# Shaping a nanobody against a Peptoniphilus kinase

This site on a non-specific serine/threonine protein kinase from Peptoniphilus poses a problem of mixed chemistry. An acidic stretch, whose carboxylates need water or polar partners, lies beside a largely nonpolar helical surface, and a binder must accommodate both.

Target sequence: MKVIKLNIPKEPQFFSSVRLLTSGLLMSYQLDFDQIEDVKAAVNEGLNIAMKHDCSLDIDLEYRISEEKVEIEISGFCPNVTDETSEETELAKTIINCLVDESRIEEDKLQLIINLV

Starting nanobody: QVQLQESGGGLVQAGGSLRLSCAASEHIFNNYALGWFRQAPGKEREFVAAIGRSGESTYYADSVKGRFTISRDNAKRTQYLQMSSLKPEDTAVYYCAAALYARMLNNPILIDYWGQGTQVTVSS

In silico complex, binder last:
């Protein structure tokens, strides 16, 4: 298992750097161009959700890559946020769930799972 | 202004084949994943197939896997749905659809553009 960690400020100007890293990490696996674009879009939606939370100034990302799957964790979410049912947030969750094989939002993070096999 | 235009529908015998075409505007063809939905009388629209912007990823509903093939022709800015081994239950209006990503075509609320539809009727 390979682990790559990134910390960025909660500022939209750094989202392109995350997308570039995501592309670079996934290029050497058996994912086609469309699949890599799907993952980048899911990560970007996760960053957009995290930007709505103001309990931290940073976003932590962790990529866990094995032969069977890629796991991506995005932190920077506030525990016990009661406004997660907004129409905009629900649409973003729907989009993320379509773009990856598994997704879930826990108390303080978003987890994405992409199967390699 | 027409952005997605279906053609190729018609009447076909069970077990037969038919190819649907969807011409897309340059903007849609270059920037969107494309796909097909269908709607039988009294039923909701259901996903049929999707193809990614590069043409590499394809997705199919379980009911059509192995019988239908989606493809893209970049020179003609057209997507195709090749339908084989047609059954009476394939009778429906078929709609071309576009969304930013191919996997979003699985959910009709995520569709940005719809065609006007073309009728496919499969007789027994």
């Amino acid at each position: 298992m390979k682990v790559i960690k990134l910390n960025i400020p909660k500022e939209p100007q750094f989202f392109s750097s995350v997308r570039l890293l995501t592309s670079g990490l996934l290029m050497s696996y058996q994912l086609d161009f469309d699949q890599i674009e799907d993952v980048k879009a899911a990560v970007n939606e996760g960053l957009n959700i995290a930007m709505k939370h103001d309990c931290s100034l940073d976003i932590d990302l962790e990529y866990r890559i094995s032969e069977e799957k890629v796991e991506i964790e995005i932190s920077g979410f506030c525990p016990n946020v009661t406004d997660e049912t907004s129409e905009e947030t629900e649409l973003a969750k729907t989009i993320i769930n379509c773009l990856v094989d598994e997704s879930r939002i826990e108390e303080d993070k978003l987890q994405l799972i992409i199967n390699l096999v | 202004q027409v952005q997605l235009q279906e053609s190729g529908g018609g009447l076909v015998q069970a077990g037969g084949s038919l190819r649907l075409s969807c011409a897309a505007s340059e903007h849609i063809f270059n920037n969107y994943a494309l796909g097909w939905f269908r709607q039988a009388p009294g039923k909701e629209r259901e996903f049929v197939a999707a193809i990614g912007r590069s043409g590499e990823s394809t997705y199919y509903a379980d009911s059509v896997k192995g019988r239908f093939t989606i493809s893209r022709d970049n020179a003609k800015r057209t997507q195709y749905l090749q339908m084989s081994s047609l059954k009476p239950e394939d009778t429906a209006v078929y709609y071309c659809a576009a969304a930013l990503y191919a996997r979003m075509l699985n959910n009709p609320i995520l569709i940005d553009y719809w065609g006007q539809g073309t009728q496919v009727t499969v007789s027994s």

All structures and all gains, losses and ties described here are computed rather than measured. Numbering is sequential along each chain, with no antibody scheme applied.

Initially, binder CDR2 meets target D32, F33, D34 and E37, while CDR3 covers target E37, A41 and much of the segment from T94 to D101. Each round changes the template, meaning the best binder so far.

## Round 1: G52->E and S54->K

According to the prediction, G52->E with S54->K makes the binder far worse at holding the target. In CDR2, G52 grazes target D34, while S54 hydrogen-bonds to that aspartate and rests against target F33. The variant has no reliable pose. Long, charged side chains may crowd the loop, but their effects cannot be separated.

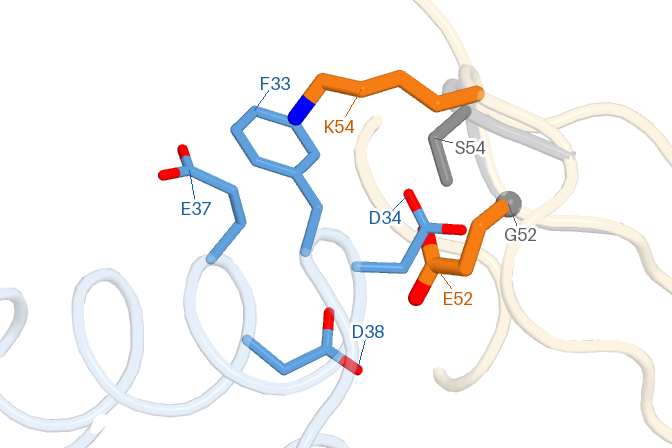
G52->E and S54->K overlaid on the earlier pose, with old side chains gray, new ones orange, and target F33, D34, E37 and D38 blue. The close-ups each come from a single predicted structure, whose polar contacts are dashed; some don't hold up in repeat predictions, and the text doesn't count them.

## Round 2: S54->E and R103->L

Here S54->E and R103->L are examined, and predicted binding is greatly diminished. In CDR3, R103 forms a salt bridge with target D101 and hydrogen-bonds to the target backbone at C98 and V100. A leucine side chain can do neither, and the new glutamate brings negative charge toward target D34. Either change could be responsible.

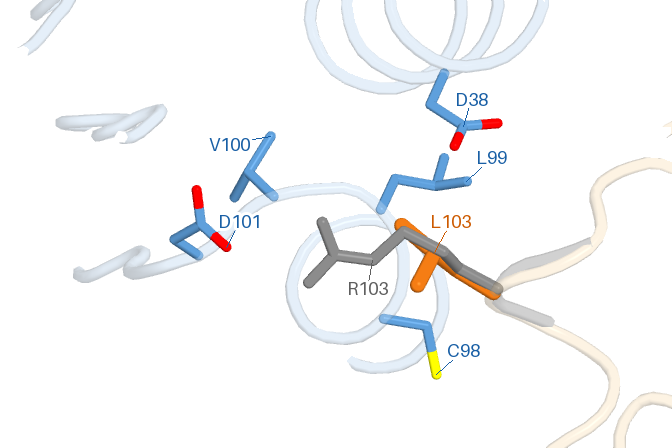
R103->L overlaid on the earlier pose, with target D38 and C98 through D101.

## Round 3: G55->M

The expected result of G55->M is a loss in affinity. This CDR2 glycine only brushes target D34, and the variant cannot be placed confidently, so contacts explain little. The turn may need glycine's backbone flexibility.

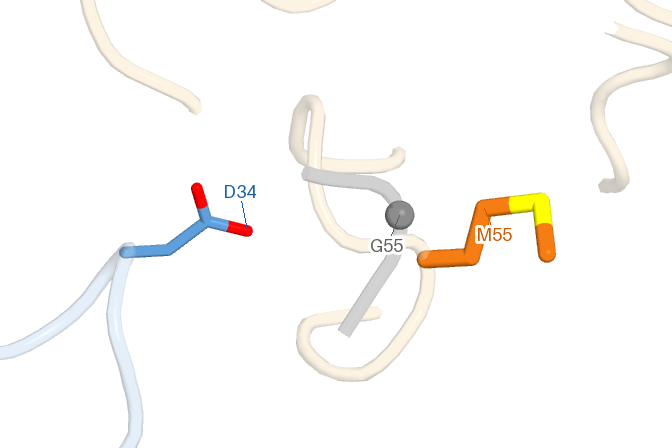
G55->M beside target D34.

## Round 4: S54->Y

In the prediction, S54->Y leaves the binder about as good at holding the target as before. Tyrosine loses serine's side-chain hydrogen bond to target D34, keeps the backbone bond, and lies against target F33, D34 and E37. Binder G55 gains a backbone hydrogen bond to target D34, and binder E56 now packs against target F33. These gains may simply offset the loss, and the change is not kept.

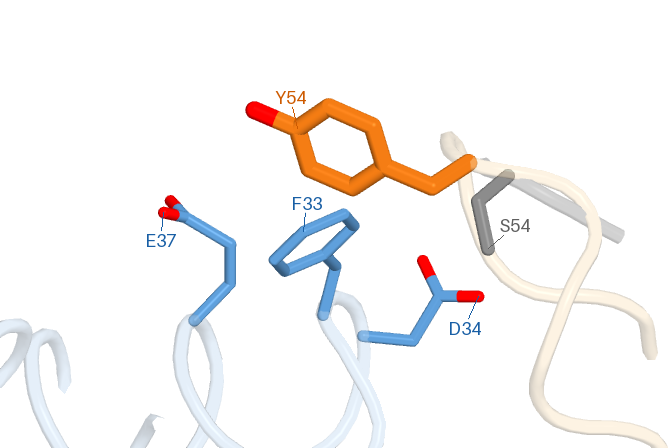
S54->Y with target F33, D34 and E37.

## Round 5: S54->L

When S54->L is examined, modelled binding falls sharply, and no dependable pose emerges. Bulk alone is an unlikely cause, since tyrosine fits. Branched leucine may give up serine's hydrogen bond to target D34 without supplying the compensating packing of a flat ring.

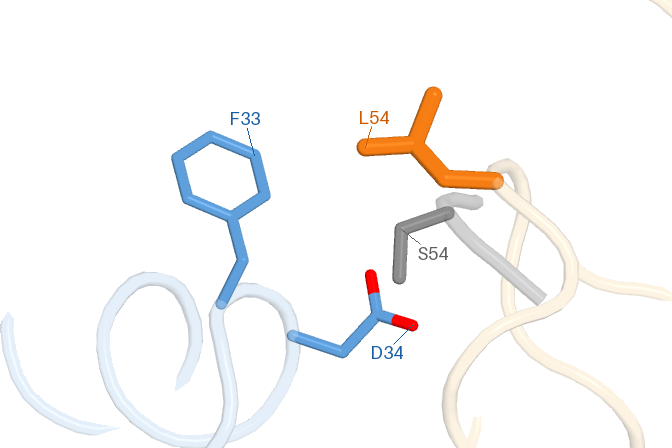
S54->L with target F33 and D34.

## Round 6: S54->R and S57->V

For S54->R with S57->V, a large loss in affinity is predicted. In CDR2, S57 hydrogen-bonds to target D32, which valine's side chain cannot do. Arginine might seem suited to an acidic surface, but may be too long to replace serine beside target D34. Neither change is isolated here.

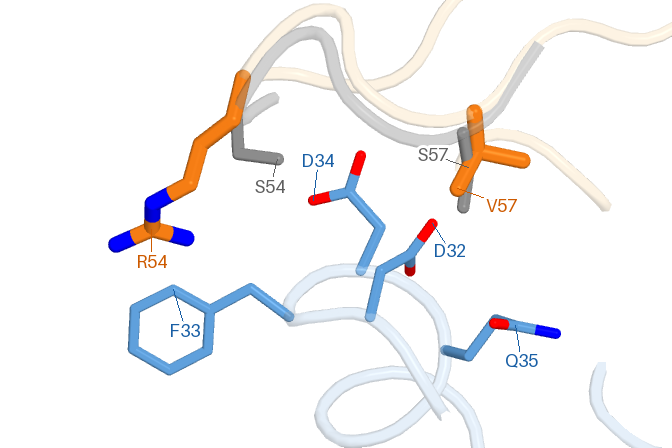
S54->R and S57->V with target D32, F33, D34 and Q35.

## Round 7: M104->A

By the prediction, M104->A makes the binder much worse at holding the target. This CDR3 methionine rests on target L99. Alanine is probably too short to cover that nonpolar surface, although there is no trustworthy pose to confirm it.

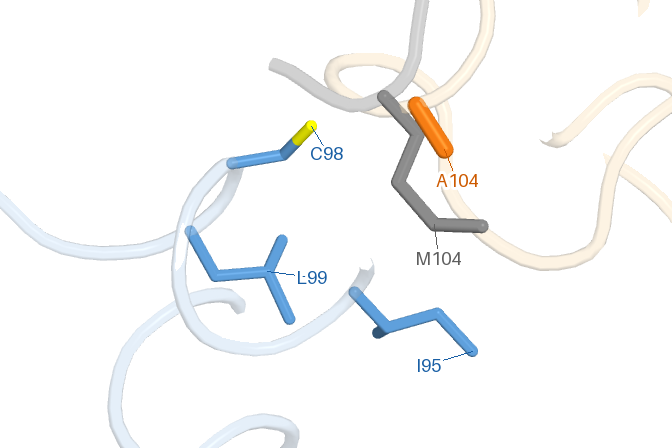
M104->A with target I95, C98 and L99.

## Round 8: Y59->P

Here the change is Y59->P, and computed binding is diminished. Binder Y59 has only marginal contact with target Q35 and D38. Proline restricts the backbone and removes its amide hydrogen, so the cost may come from distorting CDR2.

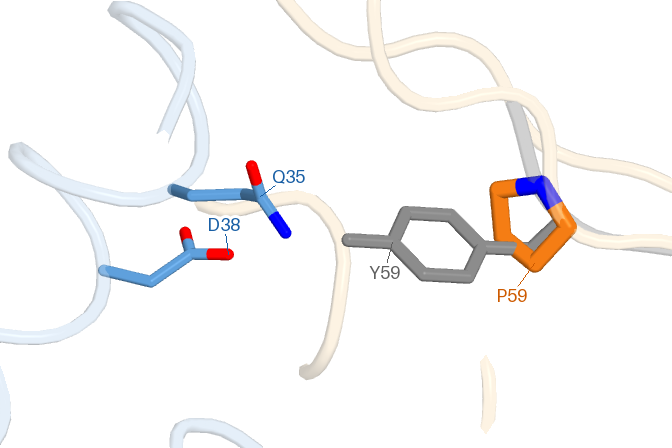
Y59->P overlaid on the earlier pose, with target Q35 and D38.

## Round 9: S57->R

S57->R is expected to lower affinity. The binder's serine sits against target D34 while hydrogen-bonding to target D32. Arginine offers a complementary charge, yet yields no convincing pose, suggesting that fit matters more here. The starting design remains the template.

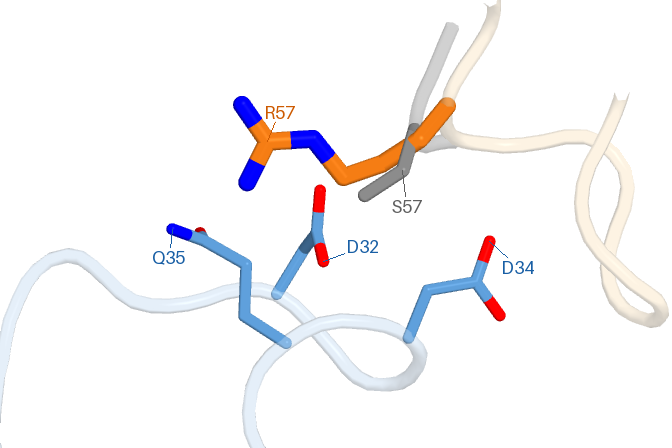
S57->R with target D32, D34 and Q35.

## Round 10: S54->Y and E56->L

According to the prediction, S54->Y with E56->L makes the binder far better at holding the target. In CDR2, E56 places a negative charge close to target D32. Leucine gives up a hydrogen bond to the backbone of target F33, but packs against both residues without that repulsion. Binder Y54 lies on target F33 and D34, and binder G55 again gains its backbone bond.

Since S54->Y alone is roughly neutral, the gain points to E56->L, possibly in cooperation with the tyrosine. Both changes enter the template.

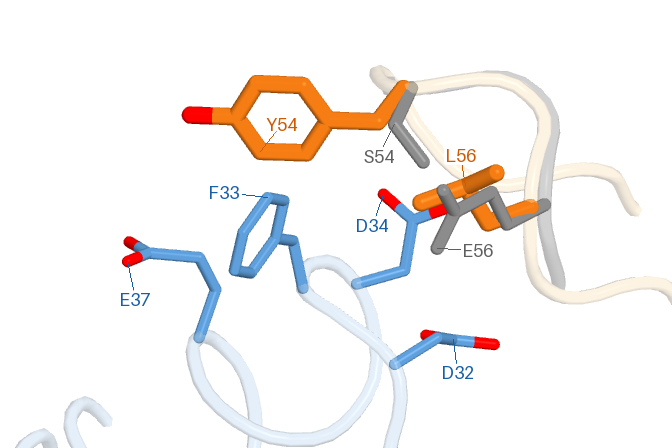
S54->Y and E56->L with target D32, F33, D34 and E37.

## Round 11: L110->I

With L110->I, predicted binding is greatly diminished. In the template's CDR3, L110 lies against target T94 and C98. Isoleucine is similarly hydrophobic but branches closer to the backbone, which may spoil the fit or the loop's shape. Leucine stays.

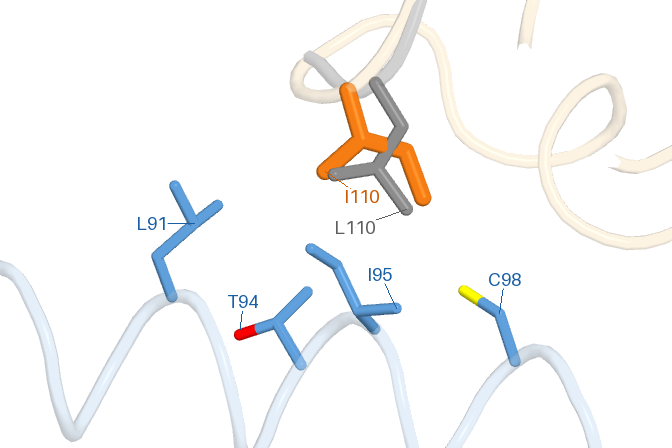
L110->I with target L91, T94, I95 and C98.

## Round 12: M104->L

The expected result of M104->L is a gain in affinity. Where methionine contacts target L99, leucine reaches target I95 as well. Its branched, less flexible side chain plausibly fits this nonpolar helix face better. The change joins the template.

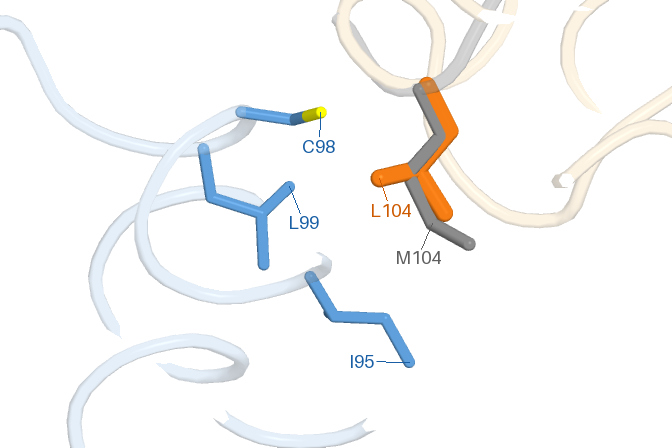
M104->L with target I95, C98 and L99.

## Round 13: N106->L

In the prediction, N106->L makes the binder better at holding the target. This CDR3 asparagine has no persistent target contact, and leucine only skims target C98. Elsewhere, binder A102 gains a backbone hydrogen bond to target D38, while binder L104 loses its packing against target I95. Direct contact explains little, so the benefit may come from a shift in the loop. The change is carried forward.

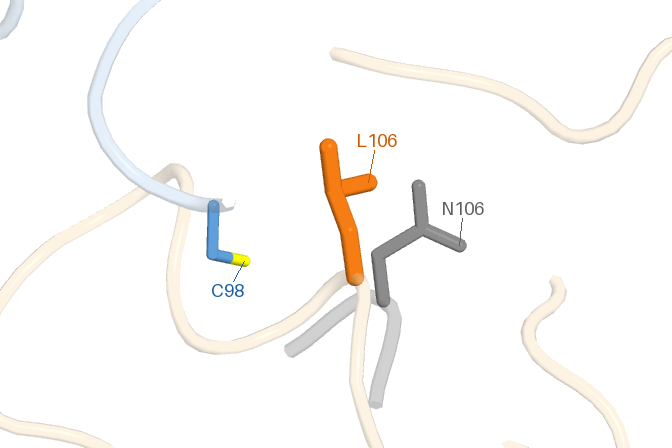
N106->L beside target C98.

## Round 14: R103->L

Here R103->L is examined alone, and modelled binding is greatly diminished. The template's arginine packs against target D38, L99 and V100, hydrogen-bonds to the target backbone from C98 to V100, and pairs with target D101. Leucine could preserve some packing but lacks the charged, hydrogen-donating tip, which probably explains the loss. Arginine is retained.

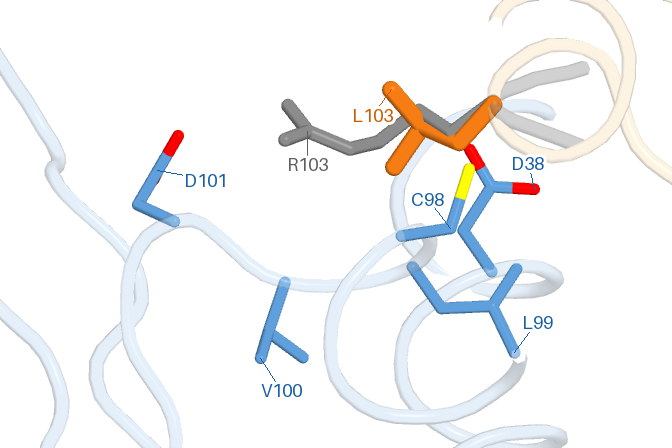
R103->L overlaid on the earlier pose, with target D38, C98, L99, V100 and D101.

## Round 15: L104->Y

For L104->Y, a large drop in affinity is predicted. Binder L104 now sits against target C98 and L99, whereas the variant has no reliable placement. Together with the alanine result, this suggests a space suited to a medium-sized aliphatic side chain. The template is unchanged.

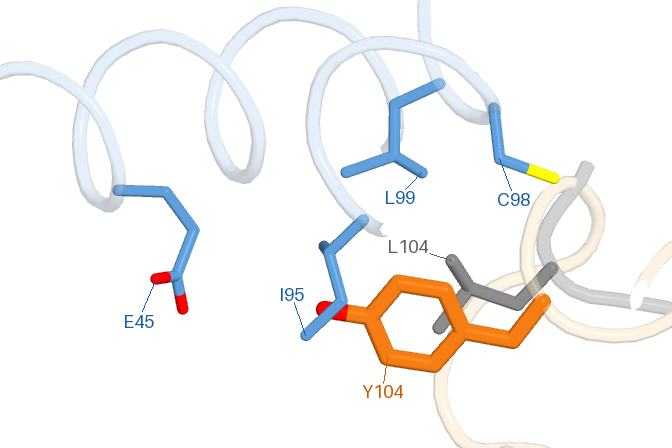
L104->Y overlaid on the earlier pose, with target E45, I95, C98 and L99.

## Round 16: S57->N

According to the prediction, S57->N makes the binder far worse at holding the target. Asparagine can form hydrogen bonds, but its larger amide may not reproduce serine's geometry against target D32 and D34. As with arginine, polarity alone seems insufficient, and serine stays.

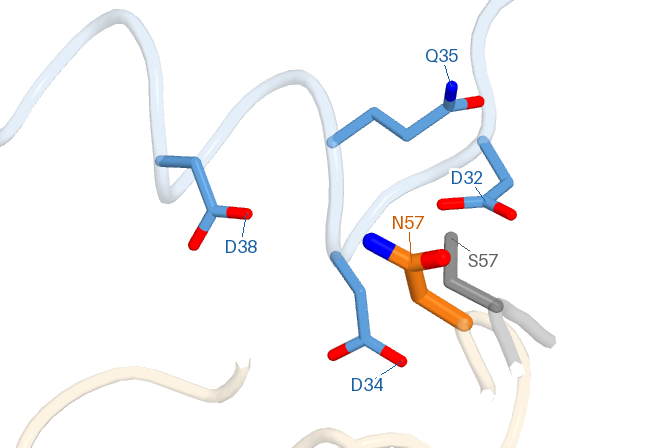
S57->N with target D32, D34, Q35 and D38.

## The resulting design and what the target wants

The best design is the template from round 13, carrying S54->Y, E56->L, M104->L and N106->L. It is predicted to bind far better than the starting nanobody, with moderate confidence in the modelled interface.

Final sequence: QVQLQESGGGLVQAGGSLRLSCAASEHIFNNYALGWFRQAPGKEREFVAAIGRYGLSTYYADSVKGRFTISRDNAKRTQYLQMSSLKPEDTAVYYCAAALYARLLLNPILIDYWGQGTQVTVSS

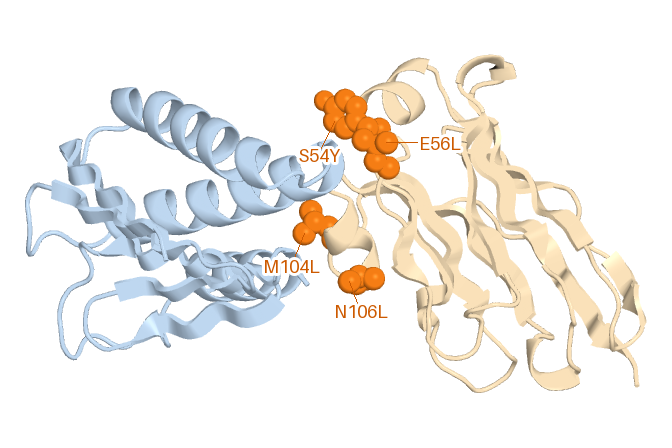
The whole final complex, with the target pale blue, the binder pale orange, and side chains that differ from the start as orange spheres.

At the acidic stretch, the predictions favor a CDR2 whose residues 53 to 57 gather around target D34 through backbone hydrogen bonds. They prefer glycine at binder position 55 and a small hydroxyl, serine, at 57 to meet target D32. Binder position 54 accepts serine or tyrosine, and alongside that tyrosine, uncharged leucine at 56 is strongly preferred to glutamate.

In CDR3, the predictions favor arginine at 103 to engage the target's backbone and D101, with leucines at binder positions 104 and 110 against the nonpolar helix. Leucine at binder position 106 also helps, perhaps indirectly. Binder Y101 spans target E37, A41 and L99, although no round tests it.

The predictions argue against an acidic side chain beside target D32. In the binder, they also disfavor leucine at 54 or 103, methionine at 55, larger residues at 57, proline at 59, alanine or tyrosine at 104, and isoleucine at 110. Matching charge or hydrophobicity appears to help on this surface only when the side chain's shape also fits.